# Fitting a minibinder to a head-tail adaptor protein

A tryptophan on a strand, with its broad aromatic ring, was the most distinctive residue of this site on a Caulobacteraceae head-tail adaptor protein. Around it lay several arginines, an aspartate and a few aliphatic side chains.

Target sequence: MTSARDLRELVTFEARREDANGDPLGPFEPVMDVWAKLVWLRGSETAVQQRLEGRQPVAIVVRSNRAARLITAAWRAVLTNDDDQVLNITSVSPARDRGFIEILAVMGGATG

The binder began as 69 residues forming two helices joined by a loop.

Starting sequence: HREIEELRREIERWEEKLQQLQDAPGQVNMRELSPEQRRRYRRQMREQMERMERELERLERELEELERQ

Here is the predicted structure of the unmutated complex.
Amino acid sequence: MTSARDLRELVTFEARREDANGDPLGPFEPVMDVWAKLVWLRGSETAVQQRLEGRQPVAIVVRSNRAARLITAAWRAVLTNDDDQVLNITSVSPARDRGFIEILAVMGGATG
Amino acid sequence: HREIEELRREIERWEEKLQQLQDAPGQVNMRELSPEQRRRYRRQMREQMERMERELERLERELEELERQ
Repeated sequence: MTSARDLRELVTFEARREDANGDPLGPFEPVMDVWAKLVWLRGSETAVQQRLEGRQPVAIVVRSNRAARLITAAWRAVLTNDDDQVLNITSVSPARDRGFIEILAVMGGATG
Repeated sequence: HREIEELRREIERWEEKLQQLQDAPGQVNMRELSPEQRRRYRRQMREQMERMERELERLERELEELERQ
């Protein structure tokens, strides 16, 4: 029960509309908001390497329900409470805790 | 002991409300809302979560106080 109580951050997930070939037809647009836990990753060798490159890896943990299972690595997340900070999703997988999804993402880096 | 049981039932109801609050945003198609409507919705959701958190803190303090007796 403690882990469910950790889902206190409201995160916006965005996606682009796509044509029949999977090519984007426009900008990212909001699709849904999900309550999440944010885990700022800093201790692994991979996380340290990304931070040296100006990237901040983050794990976004959400409850595994029908809506959340639509999220893919082609989507992105936005922290609307933090000056609309963008998190570029790198993977989506089941979390260790049963009933949750772990979404790995990166804030910052080579967008410009 | 009866007060303790009542507080534990209130915490159970709180957990049910939490699950409802956590499920609610996924049921809303954000594409159908204007930017202003999205901001209002998010503000309402955050205010509800803050109220939920304060309520749990109060309940847990009362329960801890009674269990000390």

All complexes described here were modeled, so every binding outcome is a prediction and not a measurement. Each variant was built on the incumbent, the best design so far, and compared with it.

## 1. Positions 22 and 28

The first variant changed Q to E at position 22 and V to A at position 28. In helix 1, Q22 lay against target W35 and hydrogen-bonded to target R63 and the A4 backbone; loop residue V28 grazed target V31 and M32.

The pair was predicted to destabilize the complex greatly, and no reliable binding mode emerged. Glutamate lacks glutamine's hydrogen-bond donor, a plausible cause, although the edits were not separated here.

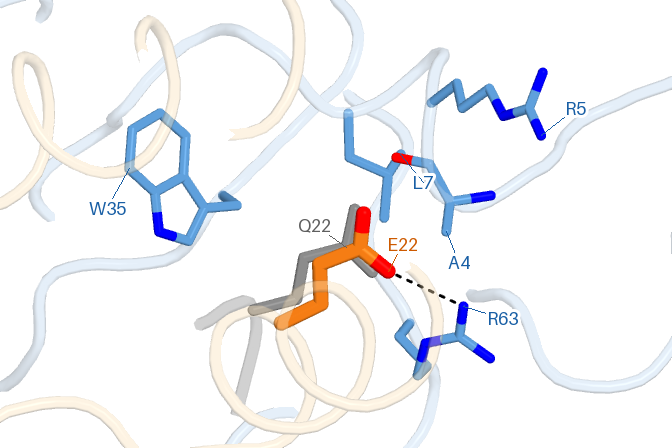
Q to E at position 22 near target A4, W35 and R63, with the old side chain gray, the new one orange and target residues blue. Each close-up shows one of several predicted models, with close polar atoms joined by dashes; the text goes by what most predictions agree on, which may be fewer bonds.

## 2. Position 31

The edit was R to Y at position 31. This loop arginine formed a salt bridge with target E29 but sat near the like charge of target R17.

Tyrosine was computed to be unfavorable. It rested on target V31, while binder M30 lost its backbone hydrogen bond to that residue, suggesting that the ring displaced the loop.

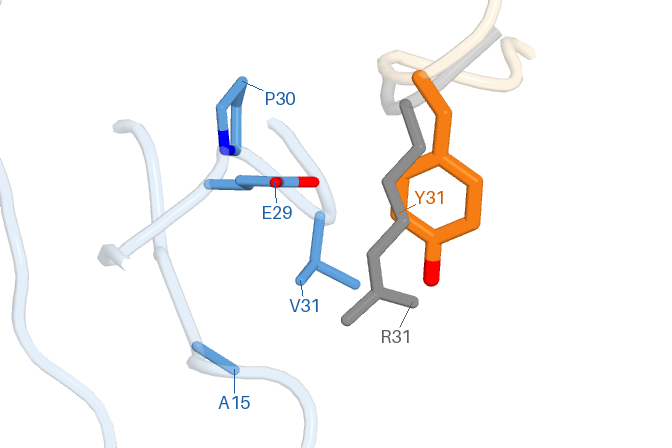
R to Y at position 31, beside target E29, P30 and V31.

## 3. Position 15

Helix 1 received E to Q at position 15, where glutamate had paired with target R5.

This was predicted to destabilize the complex. Q15 found no lasting partner, although binder Q22 gained contact with target A4.

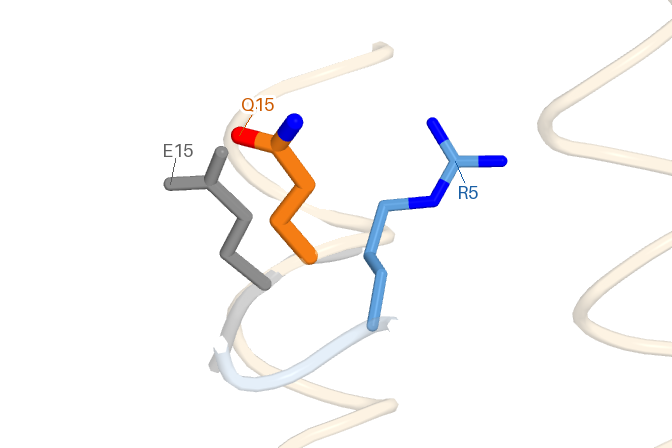
E to Q at position 15, with target R5.

## 4. Position 15 again

The same partner of target R5 was replaced differently, E to K at position 15.

Predicted stability was essentially unchanged, and the incumbent stayed. K15 also lacked a steady contact, while binder Q19 and Q22 reached target R63 and A4, respectively. Since both replacements broke the salt bridge, its loss alone could not explain glutamine's result.

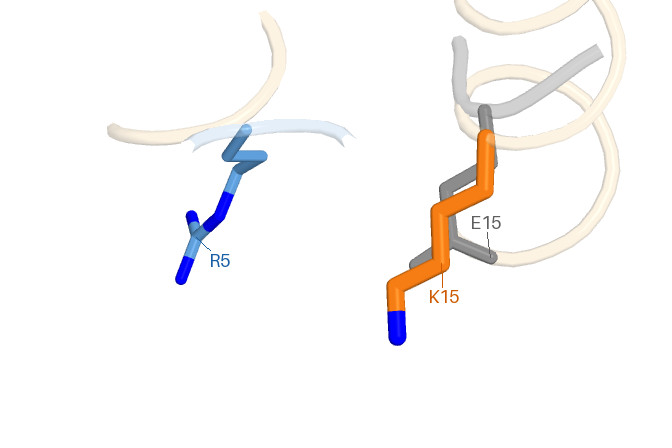
E to K at position 15, with target R5.

## 5. Positions 31 and 46

This variant made R to W at both positions 31 and 46. R31 had paired with target E29; R46, in helix 2, had hydrogen-bonded to target T80 and touched N81.

The combination was computed to be strongly unfavorable. W31 spread over target A15, R17, E29 and V31, and W46 over target L10, W35 and N81, but binder L21 lost its backbone hydrogen bond to W35. The added bulk may have shifted the binder.

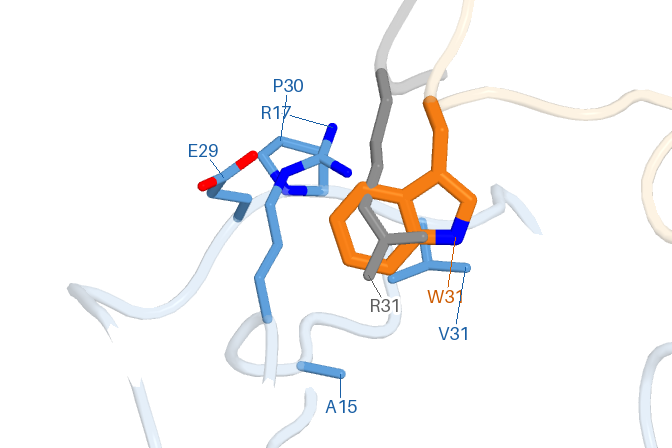
R to W at position 31, among target A15, R17, E29 and V31.

## 6. Positions 31, 41 and 46

The edits were R to L at position 31, Y to R at position 41 and R to N at position 46. The arginines had engaged target E29 and T80, while Y41 in helix 2 skimmed target D33.

The predicted effect was neutral, so none was kept. N46 hydrogen-bonded to target N81, whereas L31 and R41 made only glancing contact. Gains and losses along helix 1 may have canceled out.

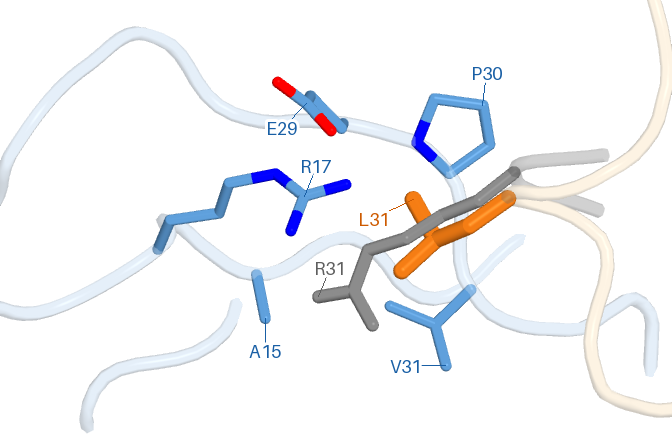
R to L at position 31, near target R17, E29 and P30.

## 7. Positions 31 and 49

Next came R to A at position 31 with M to F at position 49. R31 had bridged to target E29, and M49 in helix 2 had leaned on target W35.

Together they were predicted to stabilize the complex, and this variant became the incumbent. A31 hardly reached the target, but F49 contacted target R5, R8 and W35. An aromatic ring suits both tryptophan and the flat faces of arginines, though either edit could have contributed.

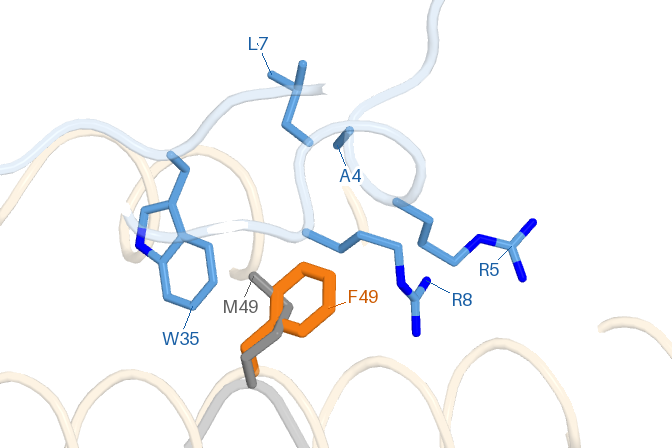
M to F at position 49, among target R5, R8 and W35.

## 8. Positions 22, 23 and 31

This variant combined Q to F at position 22, D to L at position 23 and A to S at position 31. Q22 had hydrogen-bonded to target A4, L7 and R63, its neighbor D23 had bonded to target R63 and N65, and A31 had grazed target P30.

A large destabilization was predicted, with no dependable placement of the binder. The hydrophobic replacements probably left that polar network unsatisfied.

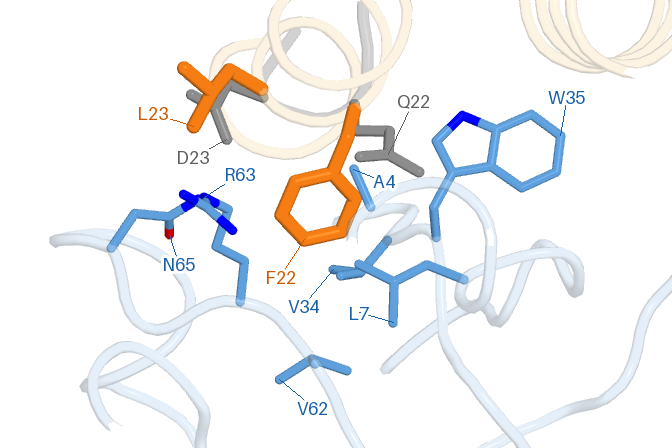
Q to F at position 22 and D to L at position 23, near target W35, R63 and N65.

## 9. Positions 18 and 31

The edits were L to W at position 18 and A to K at position 31. In helix 1, L18 had nestled against target A4 and R5; A31 had brushed target P30.

They were computed to be highly unfavorable. W18 retained only A4, K31 remained peripheral, and binder R46 lost a hydrogen bond to the target L10 backbone. Tryptophan was perhaps too large here.

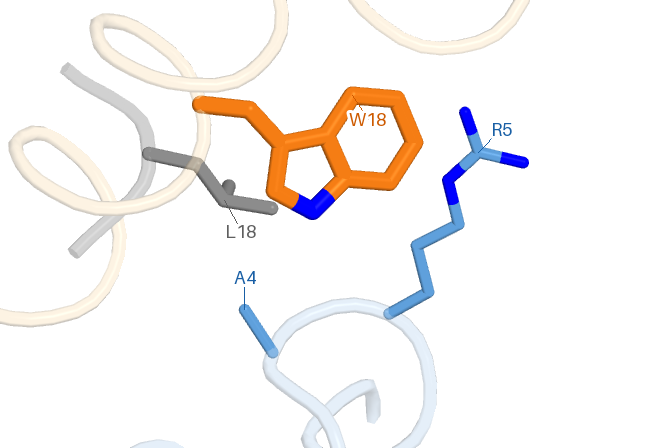
L to W at position 18, beside target A4 and R5.

## 10. Positions 29, 49 and 53

Here N to L at position 29 accompanied F to R at position 49 and E to F at position 53. Loop residue N29 had skimmed target V31, F49 had contacted target R5, R8 and W35, and E53 in helix 2 had paired with R8.

The set was predicted to destabilize the complex. L29 stayed marginal, and F53 touched target R5. R49 hydrogen-bonded to the target backbone but brought positive charge near R8 just as the salt bridge disappeared, a likely source of repulsion.

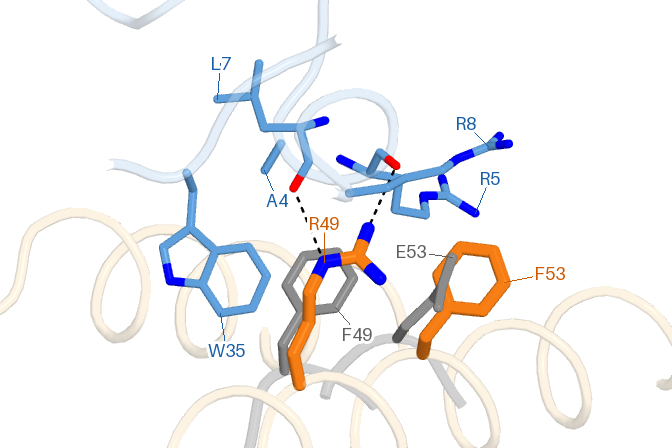
F to R at position 49 and E to F at position 53, with target R5, R8 and W35.

## 11. Position 30

The loop received M to L at position 30. Methionine had lain along target P30 through D33, sharing a backbone hydrogen bond with V31.

Leucine was computed to be favorable and was carried forward. The contacts were the same and did not explain the gain; a less flexible side chain may cost less to immobilize.

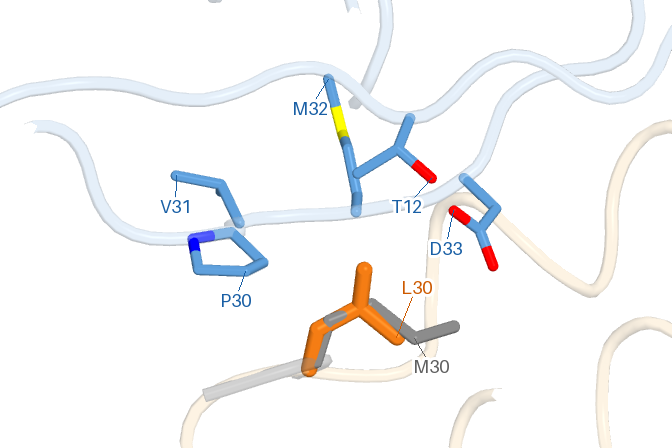
M to L at position 30, along target P30, V31, M32 and D33.

## 12. Position 22

This time Q to E at position 22 stood alone. Q22 had touched target W35 and hydrogen-bonded to target R63 and the A4 and L7 backbone.

The edit was predicted to destabilize the complex severely, leaving no trustworthy bound arrangement. Even with R63 nearby, a carboxylate apparently could not replace an amide able to donate hydrogen bonds to backbone carbonyls.

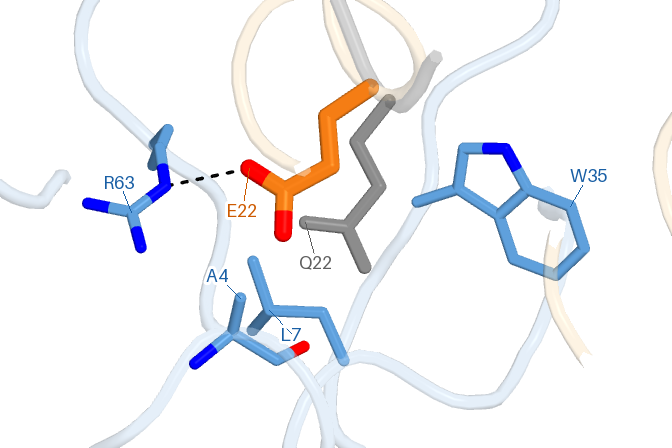
Q to E at position 22, among target A4, L7, W35 and R63.

## 13. Positions 18, 31 and 56

This variant joined L to E at position 18, A to M at position 31 and L to Y at position 56. The leucines, one from each helix, had both contacted target R5, with L18 also on target A4; A31 had grazed target P30.

The result was computed to be very unfavorable, and the binder could not be placed reliably. Disrupting the hydrophobic contacts around R5 was a possible cause, but no edit was isolated.

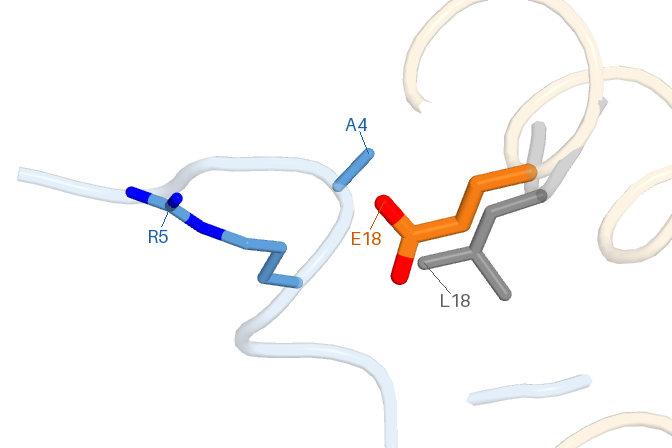
L to E at position 18, beside target A4 and R5.

## 14. Positions 26 and 42

The edits were G to D at position 26 and R to K at position 42. G26 in helix 1 had shared a backbone hydrogen bond with target D33. R42 in helix 2 had formed a salt bridge with D33 and contacted target L10, T12 and T80.

Strong destabilization was predicted. K42 kept the other partners, but both bonds to D33 vanished, as did binder L30's backbone bond to target V31. D26 merely brushed target A67. Either edit might have loosened the fit along this strand.

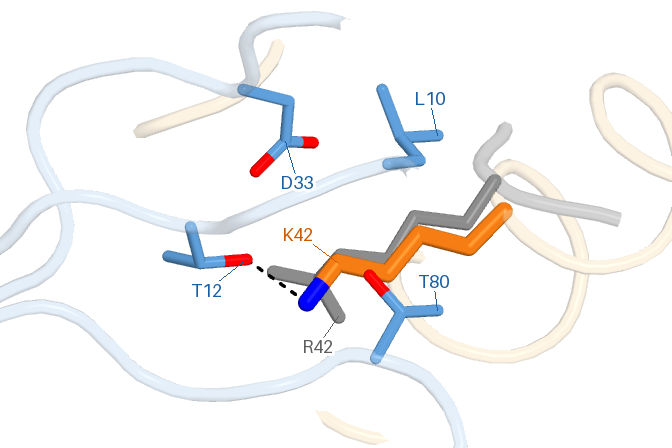
R to K at position 42, with target L10, T12, D33 and T80.

## 15. Position 60

Helix 2 received E to D at position 60, where glutamate had paired with target R5.

The shorter acid was predicted to stabilize the complex and entered the incumbent. The salt bridge persisted, so the contacts offered no clear explanation.

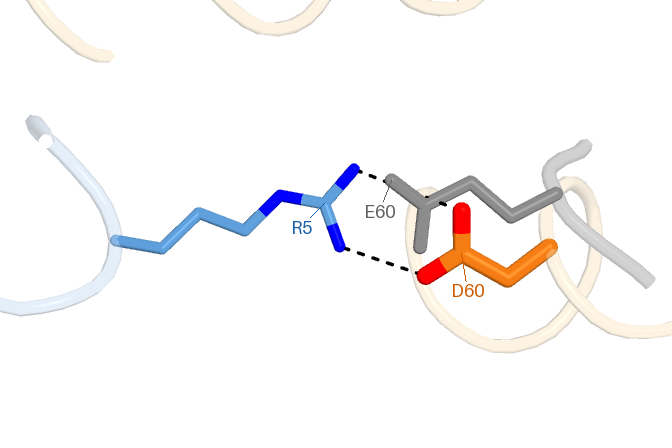
E to D at position 60, with target R5.

## 16. Positions 21, 25 and 41

This variant made L to F at position 21, P to A at position 25 and Y to F at position 41. In helix 1, L21 had only grazed target W35, while P25 had covered target L10, D33 and W35. Y41 had skimmed D33.

The trio was computed to be favorable and was kept. F21 settled on W35, F41 on D33 and binder M45 on L10, while A25 made little contact. Closer aromatic packing or removing a helical proline may have helped.

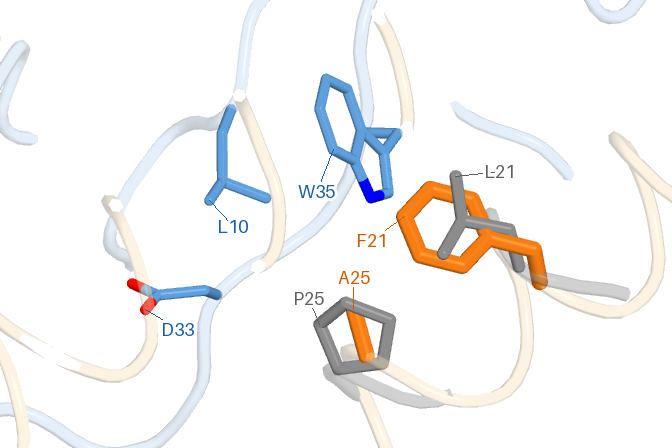
P to A at position 25 and L to F at position 21, near target L10, D33 and W35.

## The resulting design

Variant 16 was the best overall, with a complex predicted to be far more stable than the starting one. It carried F21, A25, L30, A31, F41, F49 and D60.

Final sequence: HREIEELRREIERWEEKLQQFQDAAGQVNLAELSPEQRRRFRRQMREQFERMERELERLDRELEELERQ

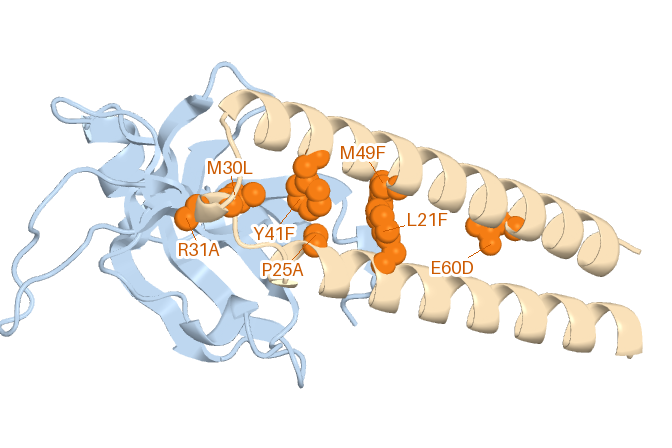
The final complex, with the target pale blue, the binder pale orange and side chains that differ from the start as orange spheres.

## What this target wanted

The predictions most clearly favored glutamine at binder position 22, bonded to the target backbone and R63 beside W35. The preferred design also placed aromatic F21 and F49 against W35, though each arrived with other edits.

Along the target strand, the predictions favored leucine over methionine at binder position 30, with G26 and R42 engaging target D33. Target arginines were met by binder acids at 23, 53 and 60, with aspartate preferred at 60, and by leucines at 18 and 56. Binder position 15 tolerated lysine but not glutamine, and position 31 could be as small as alanine.

The clearest thing to avoid was glutamate at binder position 22. The predictions also disfavored aromatics at 31 and, on evidence from combined edits only, replacing L18, making 22 and 23 hydrophobic, putting positive charge beside target R8, or giving up the bonds to target D33.